The target is a Lon proteolytic domain-containing protein from Chlorellaceae.

Target sequence: MPAGGVPKDGPSAGVTLAVALVSLFTGRCVRADTALTGELTLRGLVLPVGGVKEKVLAAKAAGMRQVILPSRNLKDVEMELTEEEKMGIILTPAERLDQVLRAAFDPPIGLIPAEVGYPVARL

Starting binder sequence: QKSFIDLVDAFLEVLDSKDKKKAKESVETIYFIIEAVFPNITEKQIKKLAKIVIKLIKKYNAKDLSKLIGQDKLPEAREEVKEILNA

A model of the two together, with the target as the first chain:
């Protein structure tokens, strides 16, 4: 499979498109410093993709401060990046769409119980 | 449902792979996103929003559409969405 398991369908229509649609529907802008990658399932799960190291480096070169990426990609990407390549970019892992929405928008879109003042528990 | 099937067929036309299962799952995912964002939305509104999405993906492909939305370059689509939600 080319590019580490990325589907042959060309453009990723997953997480990036999903977040863009939420932006269109709500009128809220995605954080300008944030890039996203990953595929999205029917149940809102974020699946791993290929070429994530390259996408992180491209996002950094474009001036991004955060990349939201599939949790299952994180370990390999962190092992593949040098310490210098990791500087100045935050890798935010996500397993579900709600985690993506919380990280992609300011203020977050998603559940953060106001009475406890904490984010939804880490998965 | 005729509207859902028509949307699946329309989405299938934009997929390079012509994967009918992926097209169906993509339309179902669009419905899921809309319902998650707007829990009190009507079925009529969901269908109208999904139709807009698929029309836009067909016109711009998914990659370019995401970029245009992020750059706030689709004011007509945004107004159409507002009209559907505020009817």
């Amino acid at each position: 499979m080319p590019a580490g398991g990325v589907p042959k369908d060309g453009p990723s229509a997953g997480v990036t498109l999903a977040v863009a649609l939420v932006s269109l529907f709500t009128g809220r802008c995605v954080r300008a410093d944030t890039a996203l990658t990953g595929e999205l399932t029917l149940r809102g799960l974020v699946l791993p993709v290929g070429g994530v190291k390259e996408k992180v480096l491209a996002a950094k070169a474009a001036g991004m401060r955060q990349v939201i990426l599939p949790s299952r990609n994180l370990k390999d990407v962190e092992m593949e990046l040098t310490e210098e390549e990791k500087m100045g970019i935050i890798l935010t892992p996500a397993e579900r769409l709600d985690q993506v929405l919380r990280a992609a928008f300011d203020p977050p879109i998603g559940l953060i119980p106001a009475e406890v003042g904490y984010p939804v528990a880490r998965l | 449902q005729k509207s859902f099937i028509d949307l699946v067929d329309a989405f299938l036309e934009v997929l390079d792979s012509k994967d009918k299962k992926k097209a169906k799952e993509s339309v179902e995912t669009i419905y899921f996103i809309i319902e998650a964002v707007f829990p009190n939305i009507t079925e009529k509104q969901i269908k109208k929003l999904a139709k807009i999405v698929i029309k836009l993906i067909k016109k711009y492909n998914a990659k370019d559409l995401s970029k245009l939305i992020g750059q706030d370059k689709l004011p007509e689509a945004r107004e159409e969405v507002k009209e559907i939600l505020n009817a």

All structures and binding effects described here are computed, not measured.

## Round 1: A62→L

Binder A62, in helix 4, only grazes target L17. The A62→L variant is predicted to engage the target less strongly than the baseline, which is the starting design. Leucine packs against L17, but the binder shifts, so the extra bulk may fit only at a cost elsewhere. The substitution is dropped.

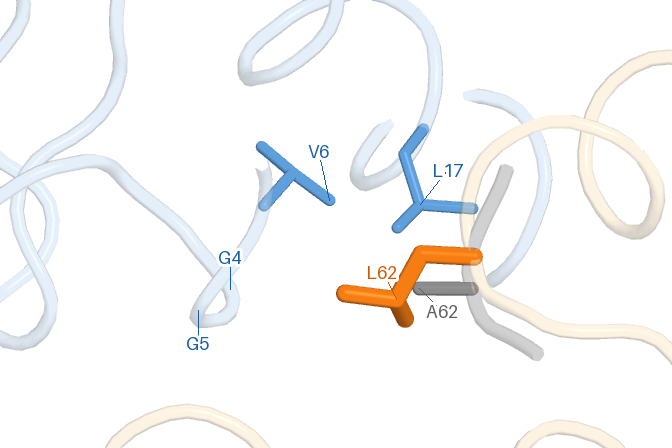
A62→L near target V6 and L17, with the old binder overlaid on the new pose, the old side chain gray, the new one orange and target residues blue. Only one of the repeated predictions is pictured each time, with dashes for its possible hydrogen bonds; the text counts only contacts that most of the models share.

## Round 2: I33→V and E80→T

Binder I33, in helix 2, rests on target A18, while binder E80, in helix 5, has no lasting contact. In the computational screen, this pair is predicted to weaken binding. The pose moves, with binder V33 touching target A18 and L21, binder I30 reaching L21, and T80 still unengaged. Valine may fill this nonpolar patch less well, though either substitution could be responsible. Neither is kept.

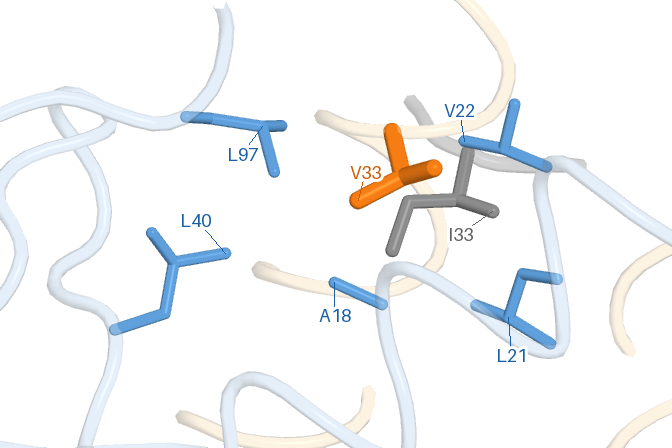
I33→V among target A18, L21, V22 and L40.

## Round 3: K22→R and F38→K

Binder K22, in helix 2, makes no steady contact, and the binder's loop residue F38 lies against target F25. With K22→R and F38→K, predicted binding gets worse. R22 merely brushes target L42, and K38 loses touch with the target. Losing the aromatic pairing is a plausible cause, even though binder R78 gains hydrogen bonds to target S23 in the shifted pose. The baseline stands.

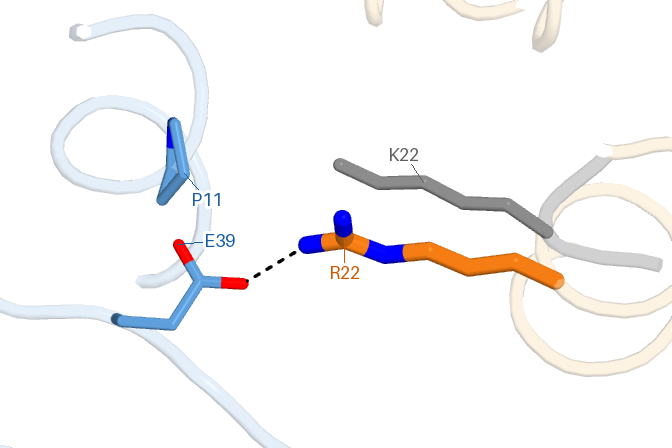
K22→R near target P11 and E39, with the old binder overlaid on the new pose.

## Round 4: E28→R and R78→V

Binder E28, in helix 2, leans on target L42, and binder R78, in helix 5, on target G27. If the binder acquires both substitutions, the complex is expected to be less stable. The pose changes, and both new side chains only skim the target: R28 at L42, and V78 at L24, G27 and Y118. Loosening either contact could explain the result. Both are discarded.

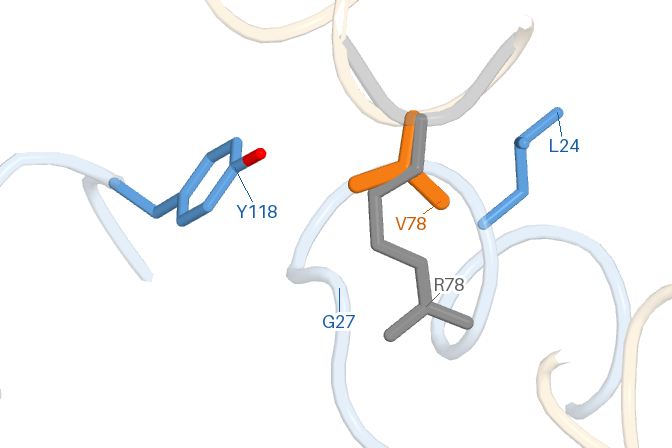
R78→V near target L24, G27 and Y118, with the old binder overlaid on the new pose.

## Round 5: D16→S

The binder's loop residue D16 sits against target D9. The D16→S variant is predicted to engage the target about as strongly as the baseline. Serine gives up that contact, while binder F32 picks up target R43. Two neighboring acids probably offer little attraction to lose. D16 stays.

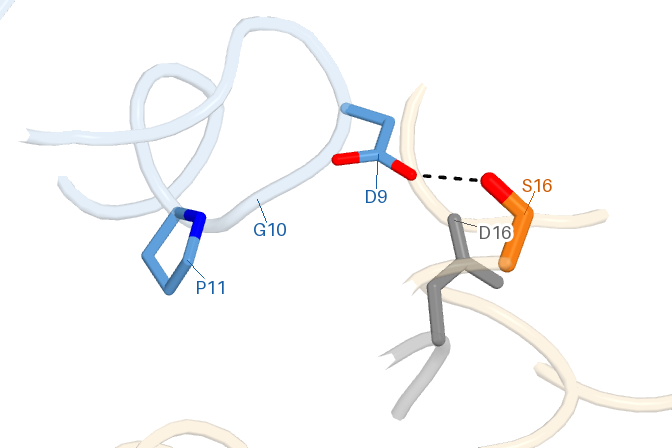
D16→S beside target D9, G10 and P11.

## Round 6: F32→V and F38→W

Binder F32, in helix 2, covers target G44, and binder F38 meets target F25. The screen predicts that these substitutions greatly weaken binding. The binder repositions, with V32 on target L42 and W38 on target F25 and T26. Glycine leaves backbone exposed, which a flat ring may cover better than valine can, but the bulkier tryptophan could also be at fault. Neither is carried forward.

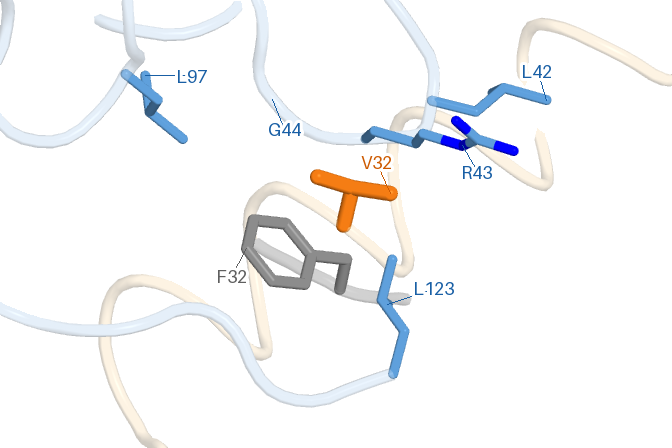
F32→V near target L42, R43 and G44.

## Round 7: V37→H and I57→F

Binder V37, in helix 2, contacts target V22, and binder I57, in helix 3, contacts target L17. With this pair, modelled binding gets worse. H37 meets target I109 instead, F57 stays on L17, and the pose shifts. Larger rings may sit poorly where branched aliphatic side chains fitted, though their effects cannot be separated. The baseline is unchanged.

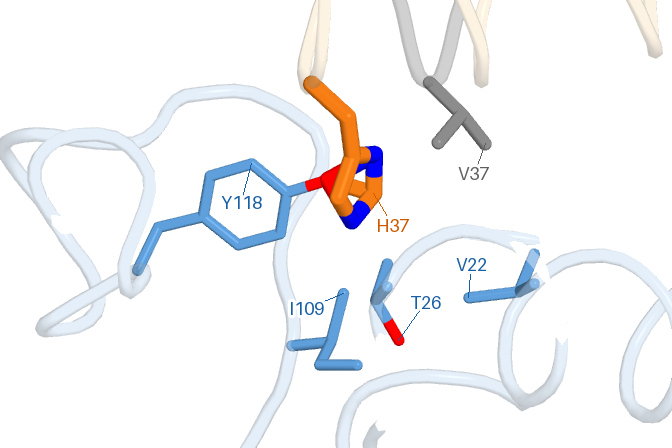
V37→H near target V22, T26, I109 and Y118.

## Round 8: I34→F

Binder I34, in helix 2, packs against target F25. If the binder acquires I34→F, the complex is expected to be less stable. The new ring still meets F25, and binder I30, F38 and R78 even add contacts, so the contacts alone do not explain the loss. Isoleucine is retained.

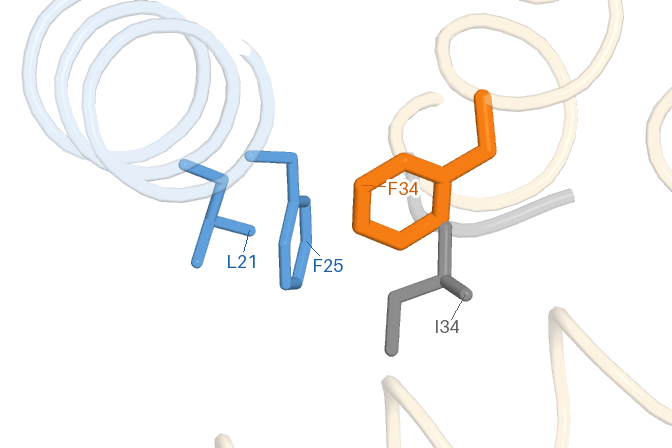
I34→F beside target L21 and F25.

## Round 9: I69→V

Binder I69, in helix 4, lies on target A20 and L24. The I69→V variant is predicted to engage the target less strongly than the baseline. Valine keeps both partners and adds target S23 as the pose adjusts. Touching more residues need not mean a better fit, and the smaller side chain probably buries less nonpolar surface. It is not adopted.

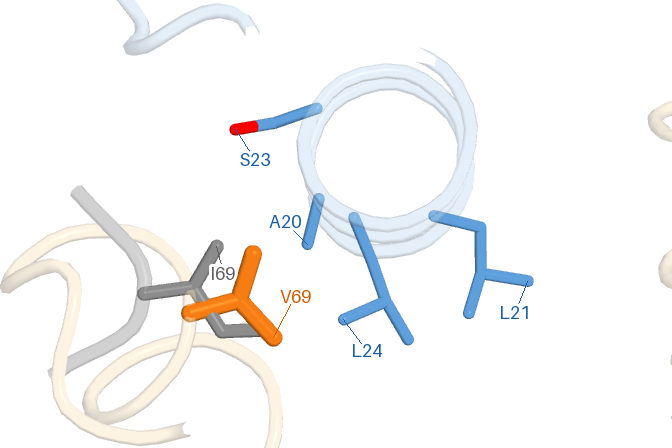
I69→V beside target A20, L21, S23 and L24.

## Round 10: A62→G

Binder A62 has only its slight contact with target L17. In the screen, A62→G is predicted to weaken binding. Glycine has no steady partner, and binder F4 reaches L17 in the altered pose. Since leucine also fared worse, alanine may offer a useful balance, small enough to fit yet better than glycine at supporting a helix. A62 remains.

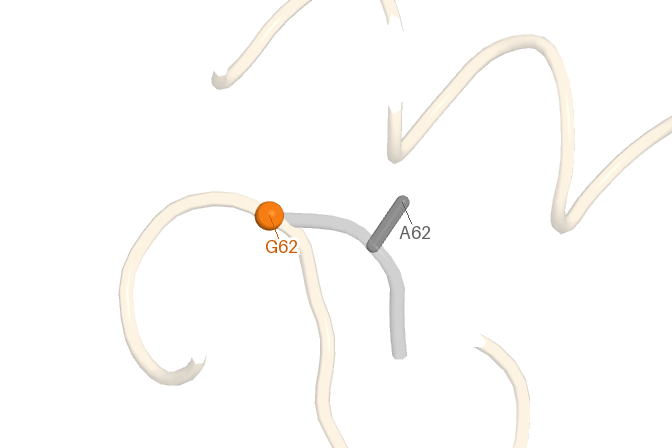
A62→G, with the old binder overlaid on the new pose and no target residue close enough to draw.

## Round 11: S66→I

Binder S66, in helix 4, lightly touches target T16, L17 and A20. With S66→I, predicted binding gets better. Isoleucine packs against these same residues, and binder F32 reaches target R43 as the pose shifts. A larger hydrocarbon side chain likely suits this mostly nonpolar helix face better than a small hydroxyl. This variant becomes the baseline.

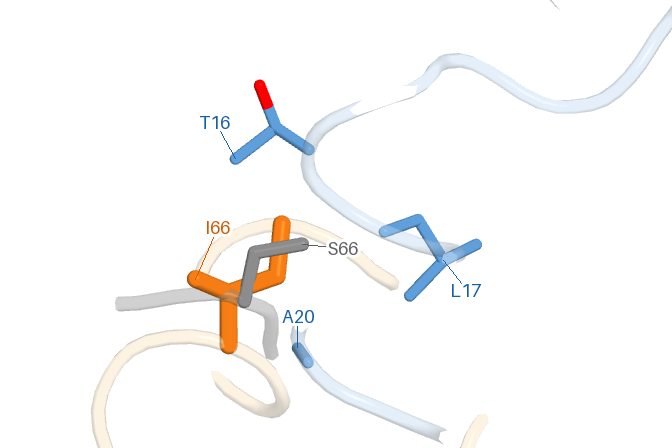
S66→I beside target T16, L17 and A20.

## Round 12: T29→I and G70→N

In the new baseline, binder T29, in helix 2, contacts target A13, while binder G70, in helix 4, has no steady partner. If the binder acquires both substitutions, the complex is expected to be more stable. I29 spans target A13, T41 and L42, and N70 packs on target C29 and hydrogen-bonds to the backbone of target V30. The pose shifts, and binder A62 takes over target T16 and L17 from binder I66. Either the added nonpolar packing or the hydrogen bond could account for the gain. Both join the baseline.

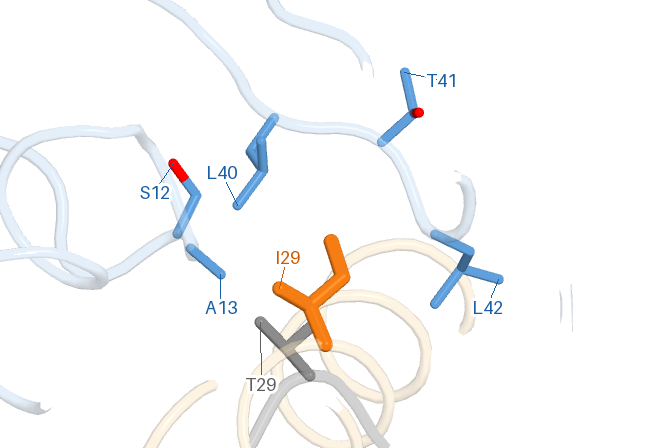
T29→I among target A13, L40, T41 and L42.

## Round 13: A36→L and I69→F

Binder A36, in helix 2, grazes target L111 and I112, and binder I69 now rests on target S23 and L24. The double variant is predicted to engage the target more strongly than the baseline. L36 only brushes target L97, while F69 packs on L24. Binder R78 trades its hydrogen bond to the L24 backbone for bonds to the side chain and backbone of S23. A benefit from more bulk at binder position 69 would fit the loss with valine, but that substitution is not tested alone. Both are carried forward.

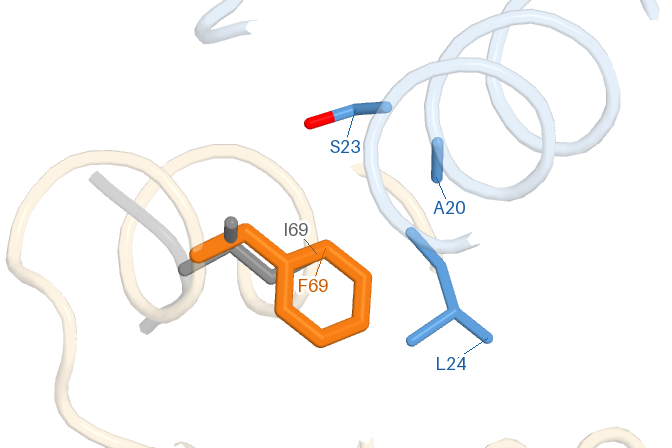
I69→F beside target A20, S23 and L24.

## Round 14: E28→D and L36→Y

Binder E28 rests on target L42, and binder L36 is in slight contact with target L97. The screen predicts that this pair leaves binding about the same. D28 keeps L42, while Y36 packs on target L97, L101 and L111. The broader contact may add little, or the shorter acid may offset it. The baseline holds.

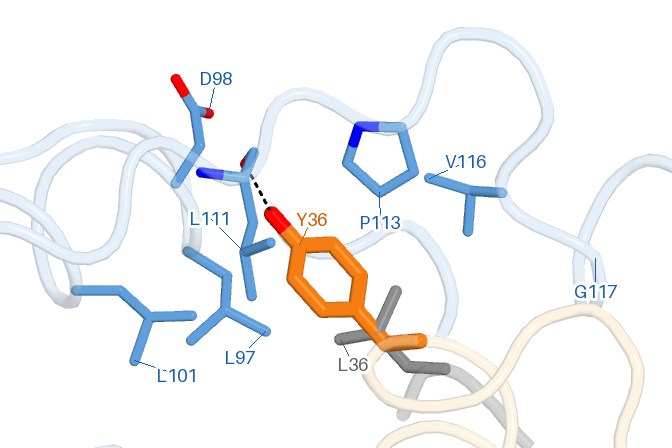
L36→Y near target L97, L101 and L111.

## Round 15: F38→W and R78→M

Binder F38 meets target F25, while binder R78 hydrogen-bonds to target S23 and lies on target G27. With these substitutions, predicted binding gets much worse. W38 touches target F25 and P119. M78 keeps G27 and forms a backbone hydrogen bond to target Y118, but its side chain cannot replace arginine's bonds to S23. That loss may matter, although tryptophan also featured in the large drop in round 6. Both are rejected.

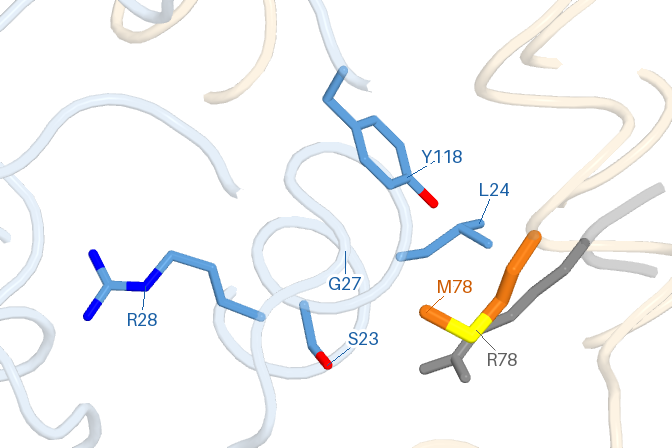
R78→M near target S23, G27 and Y118.

## Round 16: F38→H and N70→Y

Binder F38 packs against target F25, and binder N70 contacts target C29 and bonds to the target's V30 backbone. If the binder acquires both substitutions, the complex is expected to be far less stable. H38 swaps packing for a hydrogen bond to the F25 backbone, while Y70 swaps its hydrogen bond for packing on target V30 and L36. The pose moves, and binder V14 and A62 lose their contacts. Each site may prefer its previous chemistry, though the blame cannot be divided. Neither is kept.

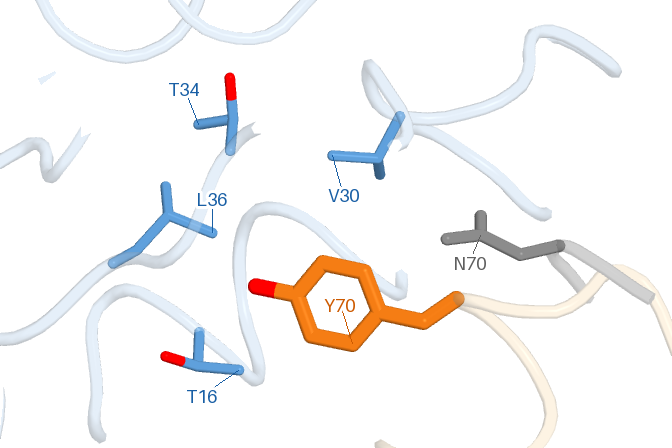
N70→Y near target T16, V30 and L36, with the old binder overlaid on the new pose.

## Round 17: I33→Y and R78→E

Binder I33 now nestles among target A18, L21 and F25, and binder R78 bonds to target S23 and touches target G27. This variant is predicted to engage the target far less strongly than the baseline. Its placement is too uncertain to assign contacts. Tyrosine might crowd the nonpolar patch, and glutamate cannot donate hydrogen bonds as arginine does, but both explanations are tentative. The pair is dropped.

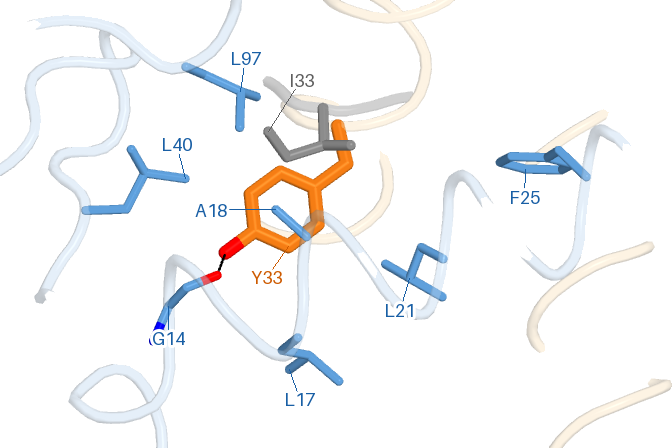
I33→Y near target A18, L21 and F25.

## The resulting design

The best design comes from round 13 and carries T29→I, A36→L, S66→I, I69→F and G70→N. It is predicted to bind far better than the starting design, with a confidently modelled interface.

Final binder sequence: QKSFIDLVDAFLEVLDSKDKKKAKESVEIIYFIIELVFPNITEKQIKKLAKIVIKLIKKYNAKDLIKLFNQDKLPEAREEVKEILNA

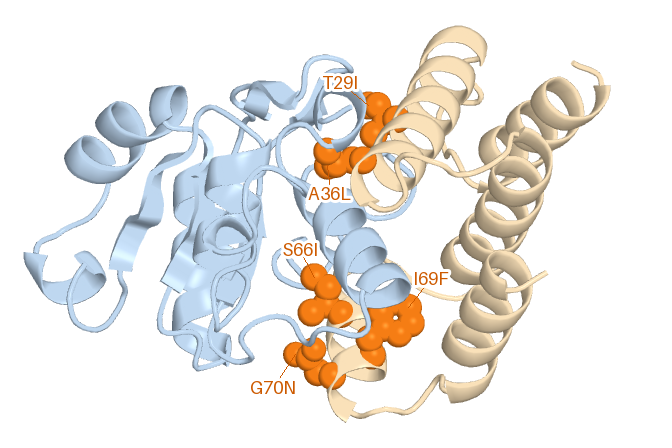
The final complex, with the target pale blue, the binder pale orange and side chains that differ from the start as orange spheres.

## What this target wants

The predictions favor nonpolar coverage of the target helix running from T16 to F25. Binder I30, I33, I34, V37, F38, L49, V53 and V81 gather around target L21 and F25, mostly with aliphatic side chains. Further along the binder, they favor alanine at 62 against target T16 and L17, isoleucine at 66 near target A20, and a large hydrophobic residue at 69 on target L24. Of the kept substitutions, only S66→I shows a predicted benefit on its own.

Beyond that helix, the favored design places binder I29 against target A13, L40 and L42, binder F32 over target G44, and binder F11, V14 and L15 on target P11. Its hydrogen bonds come from binder N70 to the target's V30 backbone and from binder R78 to target S23. Binder positions 16 and 36 appear more tolerant.

The predictions argue against phenylalanine at binder position 34, valine at 69, and leucine or glycine at 62. Every variant replacing binder I33, F38 or R78 also fares worse, although each carries a second substitution. Extra contacts alone are a poor guide, since several variants gain them and are still predicted to bind less well.